User: The target is a Streptomyces peptidyl-Asp metallopeptidase.

Target sequence: MPASAQRIATRMNRSLAASGLCGIIRVVHPYTATGYGGSEEFRTAHTTLKNHTAGLGRQVHEQRARYGADLVTLLVDRPERGGGTADYTPALDSSTDEYAYAVVDVDGIDLDSASHEIGHNPGLAHDRTTPAGNADGSMSVSRTRPYNTGWITEDGKHYTIMAYRSACGDRCRRISRFSGATATWKGLRLGDADNDGVRVLRETMPIVAGYRDQG

Starting binder: SRRARRRRYFERVADERAEKAPAIEERIDDMSDEELARARRRVGGRFERLRARVEASREDSEAEVMELYRLYFLRRQLNNSDDRDDLPPLLPDD

In silico complex, binder last:
């Protein structure tokens, strides 16, 4: 489990660097939670993780405070296939430090799934074709940063980290990049002024970095 | 134990794959649809044959188990899927 945490951070940092971002994700306290089985569905695990008063949630809340962790990611090996779930707030600011939790399947292969889930914490939503409204969209476009969406390339064959494969198509392949207004990949635009995850991360990563005092 | 040895093999392969993943992804991204389909079939076939051999063996061969995990990782990269493949006794119960 601790080795998985570092592999995830390394992968996400490559994606951040490839997207032109200077900030990094640093693993400050990897550990295996005692007394937690880890077999629950993602949503149930996420609820358990955030319950500061009992069990895993209390343990993690105490560890977050002790080690000054700005973000918390629970790595699970669950019976569901891949993926995860994570906190997202469309109005991220210095007071939103409770929207800092993610749950991610630790299979060691699709590390971009981890980057996707962790990417919600600093305020990234999905692609614009995955609506928050009348569909099962759980993530609305930010009113304060209305460019916080992922991208499906114009050839209809690739999508950025925060977009859904289902929005692109079953045979689409993910690019390990965030959307960006000036970003390109193999001649394809990875965003525009309205779909600029790089801009969001440049603005919000410093805010997230201030969520917890360094001890 | 057999589980502990397989976990060590898996972690070594995971580290190798994490290091090599960008170069492999670049090659996959440059494949035509036909090349990708052929690669998926070839790697899938090799994976299933080696899986069957490892499952039939009374004792693990380090070389075979590590190769099985390499094929598992490569198969996942070629498919670009969140879904876990069946990978019998990748991390077996003891």
């Amino acid at each position: 489990m601790p080795a998985s945490a570092q592999r995830i951070a390394t992968r996400m940092n490559r994606s951040l660097a490839a997207s032109g971002l200077c900030g990094i994700i640093r693993v400050v306290h990897p550990y295996t939670a005692t007394g937690y089985g880890g077999s629950e569905e993602f949503r149930t695990a996420h609820t358990t993780l955030k319950n500061h008063t009992a069990g895993l949630g209390r343990q993690v809340h105490e560890q977050r405070a002790r080690y000054g962790a700005d973000l918390v990611t629970l790595l699970v090996d669950r019976p569901e296939r891949g993926g995860g779930t994570a906190d997202y707030t469309p109005a991220l600011d210095s007071s939103t430090d409770e929207y800092a939790y993610a749950v991610v399947d630790v299979d060691g292969i699709d590390l971009d799934s981890a980057s996707h889930e962790i990417g919600h914490n600093p305020g990234l939503a999905h692609d614009r074709t995955t609506p928050a409204g009348n569909a099962d969209g759980s993530m609305s476009v930010s009113r304060t940063r209305p460019y916080n969406t992922g991208w499906i390339t114009e050839d209809g064959k690739h999508y950025t980290i925060m977009a859904y494969r289902s929005a692109c198509g079953d045979r689409c392949r993910r690019i390990s990049r965030f959307s960006g207004a000036t970003a390109t990949w193999k001649g394809l635009r990875l965003g525009d002024a309205d779909n600029d995850g790089v801009r969001v991360l440049r603005e919000t990563m410093p805010i997230v970095a201030g969520y917890r005092d360094q001890g | 134990s057999r589980r502990a040895r397989r976990r060590r093999y898996f972690e070594r392969v995971a580290d190798e794959r994490a290091e090599k993943a960008p170069a492999i992804e670049e090659r996959i991204d440059d494949m035509s649809d036909e090349e990708l389909a052929r690669a998926r079939r070839r790697v899938g076939g090799r994976f299933e044959r080696l899986r069957a051999r490892v499952e039939a063996s009374r004792e693990d061969s380090e070389a075979e188990v590590m190769e099985l995990y390499r094929l598992y990782f490569l198969r996942r990269q070629l498919n670009n899927s969140d879904d876990r493949d069946d990978l019998p006794p990748l991390l077996p119960d003891d």

Model: All structures and binding changes here are computed predictions, not measurements.

User: The first step is P22K, D29P and Y72I. Binder P22 and Y72 rest against target R14 and I109, while D29 pairs with target R173 and touches W185. What happens?

Model: The result is a large predicted loss, with no reliable placement of the binder. Proline removes a salt-bridging charge and may distort the first helix, though any of the three could be responsible.

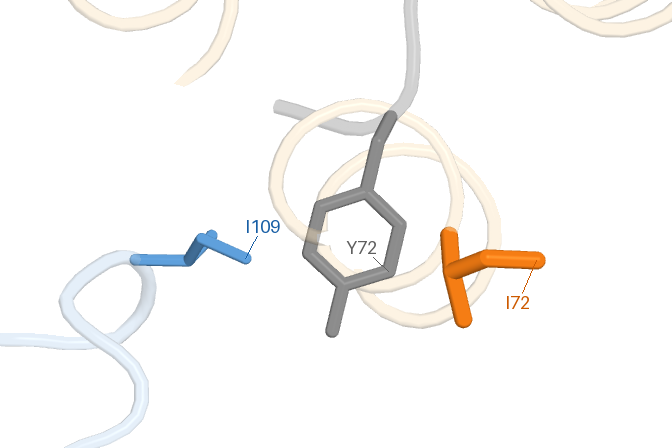
Y72I overlaid on the earlier pose near target I109, with the old side chain gray, the new orange and target residues blue. These views use one predicted model apiece and draw its polar contacts as dashes; the text follows the consensus of the predictions, so the two can differ.

User: What about E19D, N80D and D82E? E19 has no stable contact, N80 lies against target R173, and D82 is near target D110.

Model: This variant underperforms badly in silico, and its position is uncertain. Extra negative charge in the binder's loop may suit the acidic surroundings poorly.

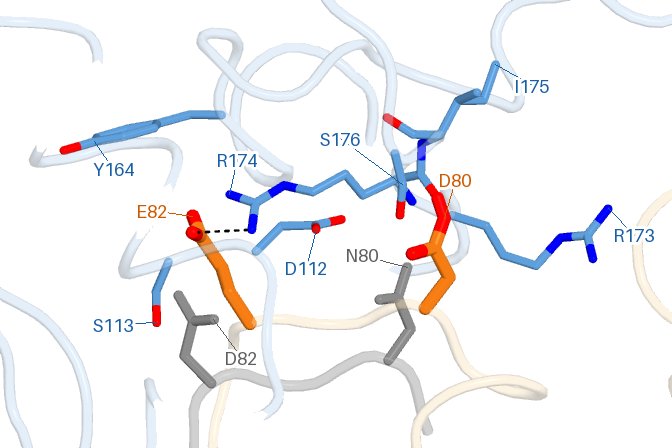
N80D and D82E with target D112, S113, R173 and R174.

User: And F10Y with D85V? F10 grazes target D107, and D85 has no lasting contact.

Model: The pair brings a predicted gain and enters the working design. Y10 hydrogen-bonds to target D107, while V85 stays unengaged. Binder Y72 also bonds to D107, and R76 reaches target D110 and L111, as packing on I109 disappears. The new hydroxyl plausibly helps, but its effect is not isolated.

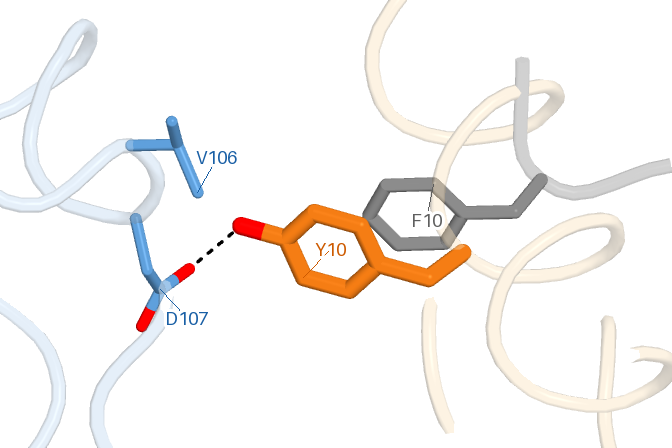
F10Y beside target V106 and D107.

User: Next are A18S and P88R. A18 sits against target R7, and P88 holds no steady contact.

Model: Together they are predicted to be strongly deleterious. The binder shifts, R88 meets target P79, and S18 only skims target R7, which loses its salt bridge to binder E11. A loosened first helix may be the cost.

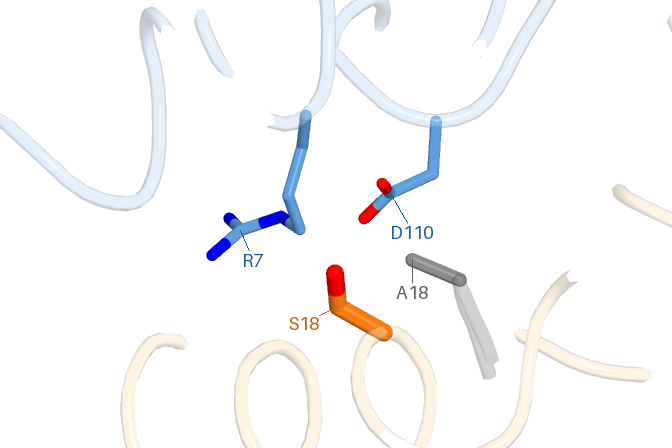
A18S near target R7 and D110.

User: How do R76W and S81A fare? R76 forms salt bridges with target D107 and D110 and touches L111. S81 brushes target L111 and R165.

Model: They give a large predicted loss and no dependable pose. Tryptophan cannot replace arginine's charge between two aspartates, a likely explanation that leaves S81A's share unknown.

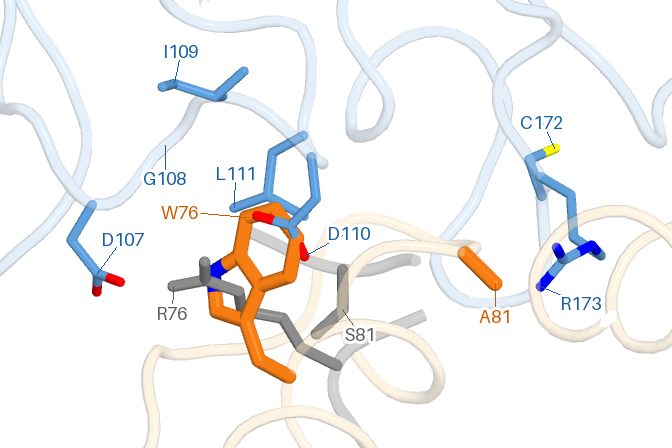
R76W and S81A overlaid on the earlier pose near target D107, D110 and L111.

User: What of D30E and R84I? D30 pairs with target K186. R84 hydrogen-bonds to the backbone of target R81 and lies along R81 and G82.

Model: The variant falls far short in silico. E30 scarcely reaches target K186, I84 disengages, and binder N80 loses a hydrogen bond to target R174. Isoleucine has no side-chain donor, and glutamate's extra length may misplace its charge.

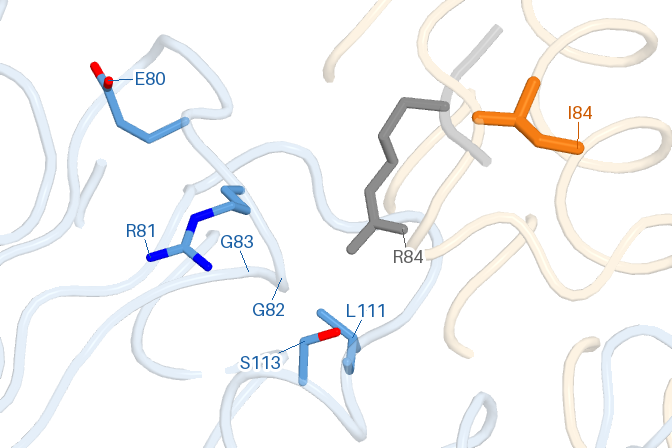
R84I near target R81, G82 and G83.

User: Now P88R with P89F, where neither proline has a stable target contact?

Model: This outperforms in silico, so both are kept. In a shifted pose, R88 rests on target P79, while F89 finds no steady partner. Binder Y10 trades target D107 for R81, and D29 gains a backbone hydrogen bond to target K186. Removing both prolines may free the tail to settle differently. P88R's earlier loss alongside A18S suggests that its companion matters.

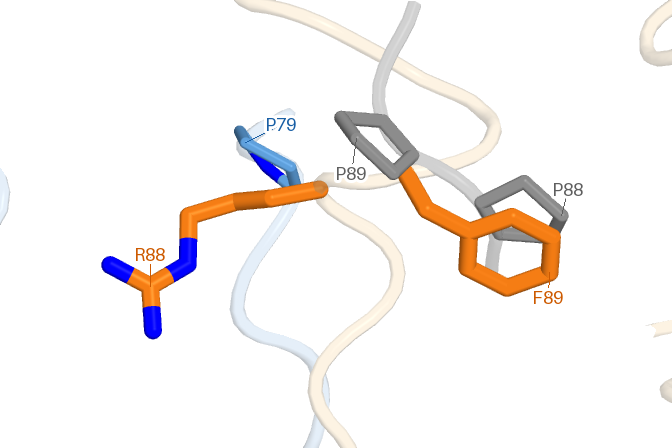
P88R and P89F near target P79, with the old binder overlaid on the new pose.

User: Then Y10F, A18S and S81T? Y10 bonds to and lies against target R81, A18 touches target R7, and S81 grazes several target residues, including L111 and R165.

Model: The predicted loss is large. F10 only brushes target D107, S18 still meets target R7, and T81 just reaches target L111. Binder N80 also loses its bond to target D112. The missing tyrosine hydroxyl or a branched residue in the loop could contribute.

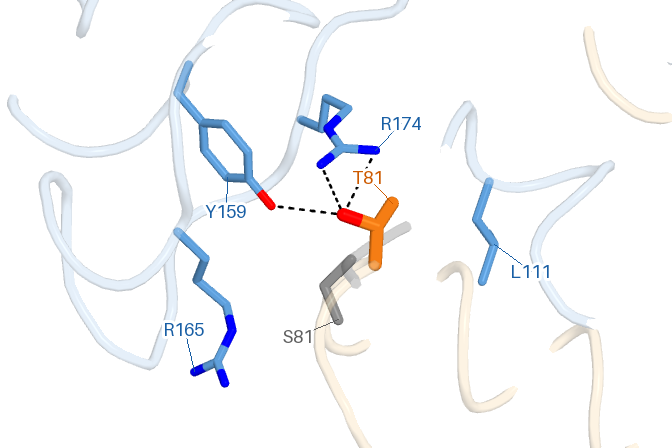
S81T among target L111, Y159, R165 and R174.

User: What about I28M and Q77R? I28 leans on target R173, and Q77 has a backbone hydrogen bond with it.

Model: They underperform in silico. The pose shifts, and M28 keeps the packing. R77 bonds to the backbone of target D110 but approaches target R11, where repulsion may outweigh the new bond.

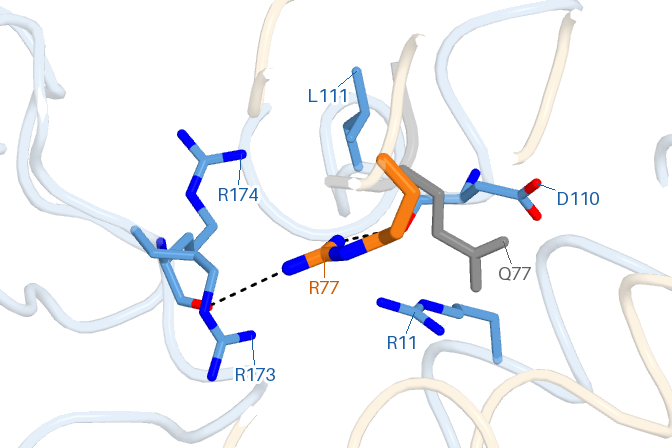
Q77R with target R11, D110 and R173.

User: And D33E with L91I? D33 packs and forms a salt bridge with target K157, while L91 skims target P79 and R81.

Model: These conservative substitutions are predicted to be deleterious. E33 keeps the salt bridge without the packing, and I91 grazes only P79. Backbone bonds from binder D29 and V85 to target K186 and R81 vanish, suggesting that exact shape matters here.

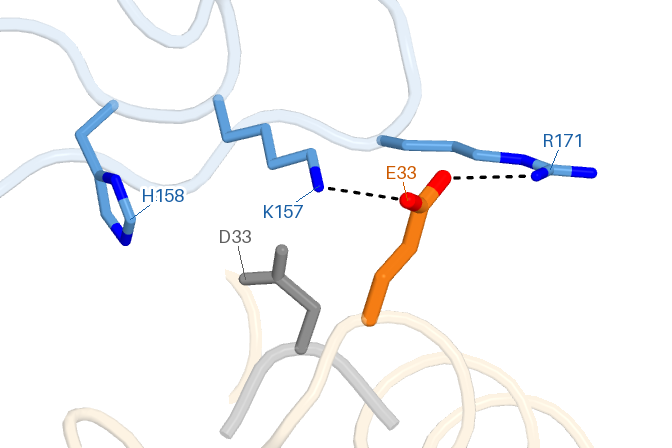
D33E near target K157, H158 and R171.

User: Consider R7Q, P22L and E25R. Binder R7 pairs with target D77 and sits near target R81, P22 brushes target R14, and E25 pairs with target R11.

Model: The outcome is a predicted loss. The binder docks differently, with none of the new residues steadily engaged. Removing two salt bridges, one by charge reversal, probably unsettles the first helix.

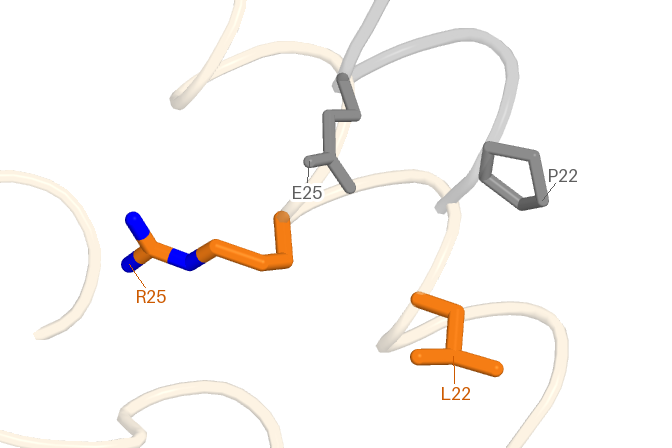
E25R and P22L, with the old binder overlaid on the new pose and no target residue close enough to draw.

User: How about R40Y, R88K and L91A? R40 bonds to the backbone of target R171 and C172, R88 rests on target P79, and L91 grazes P79 and R81.

Model: The variant underperforms heavily in silico. In a different pose, Y40 is unengaged, K88 pairs with target D70, and A91 skims the area around target Y31. These contacts probably reflect displacement, and they do not identify the culprit.

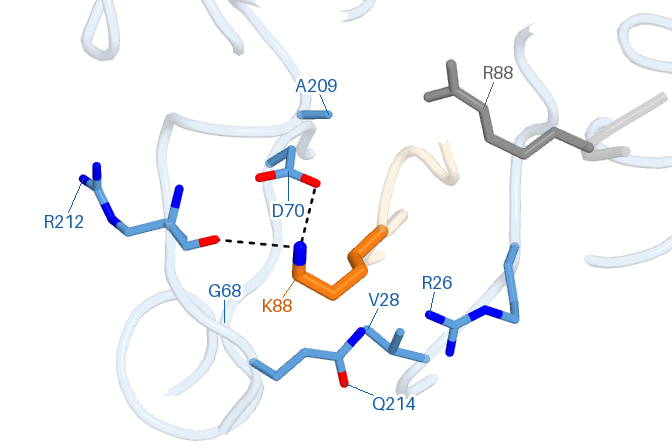
R88K near target V28, G68, D70 and Q214, with the old binder overlaid on the new pose.

User: What do N80D and S81L do? N80 hydrogen-bonds with target D112 and R174 and packs on R173 and R174. S81 lightly touches target L111, S113 and their neighbors.

Model: They are predicted to be deleterious. The binder shifts, D80 pairs with target R165, and L81 meets target I109 and D110. Aspartate lacks asparagine's side-chain donor and could repel target D112, which would fit both variants carrying N80D.

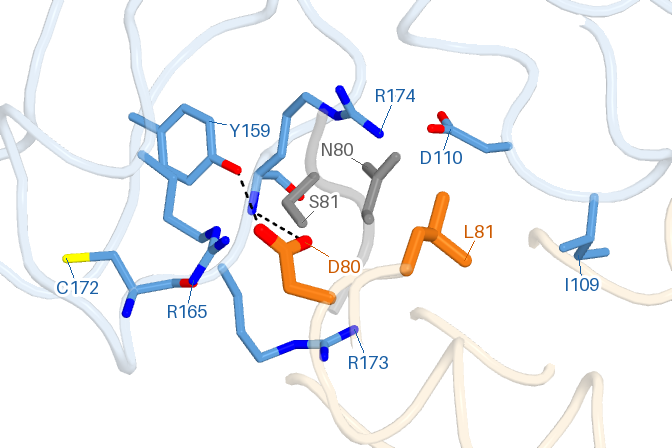
N80D and S81L near target I109, D110, R165 and R174.

User: And R7L with Y10F? Binder R7 pairs with target D77, and Y10 bonds to target R81.

Model: A large predicted loss follows. Neither new residue holds a contact, the pose shifts, and binder D33 leaves target K157. Losing two polar anchors is the likely cause.

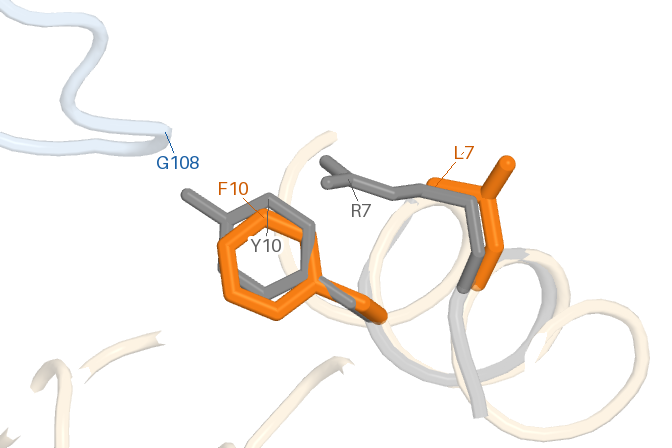
R7L and Y10F near target G108, with the old binder overlaid on the new pose.

User: What about R40Q, Y72H and N79L? R40 bonds to the backbone of target R171 and C172, Y72 bonds to target D107, and N79 brushes target C172 through R174.

Model: The trio is predicted to be beneficial and is carried forward. Q40 only grazes target R171 and R173, while H72 both bonds to and packs on D107. L79 lies against R171 and makes a backbone-to-backbone bond with R174. Binder Y10 regains its bond to D107. Better packing and less positive charge beside the target's arginines may both help, though no substitution is isolated.

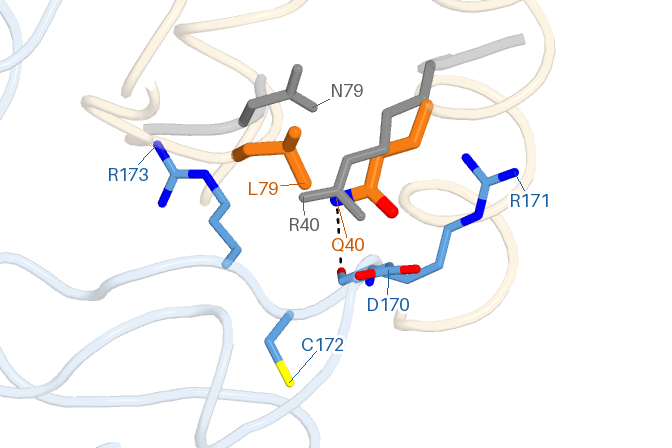
N79L and R40Q beside target R171, C172 and R173.

User: Which design is best overall?

Model: The one combining F10Y, R40Q, Y72H, N79L, D85V, P88R and P89F. It far outperforms the start in silico and has a confidently predicted interface.

Final binder: SRRARRRRYYERVADERAEKAPAIEERIDDMSDEELARAQRRVGGRFERLRARVEASREDSEAEVMELYRLHFLRRQLLNSDDRVDLRFLLPDD

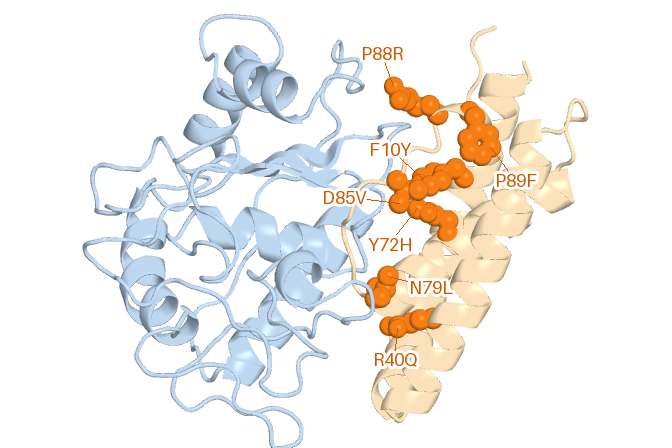
The final complex, with the target pale blue, the binder pale orange and substituted side chains as orange spheres.

User: What does this target want from a binder?

Model: The predictions favor hydrogen-bond donors around target D107, supplied by binder Y10, H72 and positively charged R76. They favor acids at binder 25, 29 and 33, facing target R11, R173 and K157. Aliphatic side chains at binder 28, 36 and 79 pack along target R173 and R171, while binder 77 to 80 form backbone-mediated bonds with R173 and R174. Asparagine suits binder 80, beside target D112. In the tail, binder R84 rests on target F42, and R88 meets target P79 and E80.

The predictions disfavor losing Y10's hydroxyl or the charge at binder 7 and 76, introducing proline at 29, placing an acid at 80, or putting arginine near target R11. Serine at 18 and replacements for S81 also appear only in losing variants. Since every step combines substitutions, these preferences remain inferences.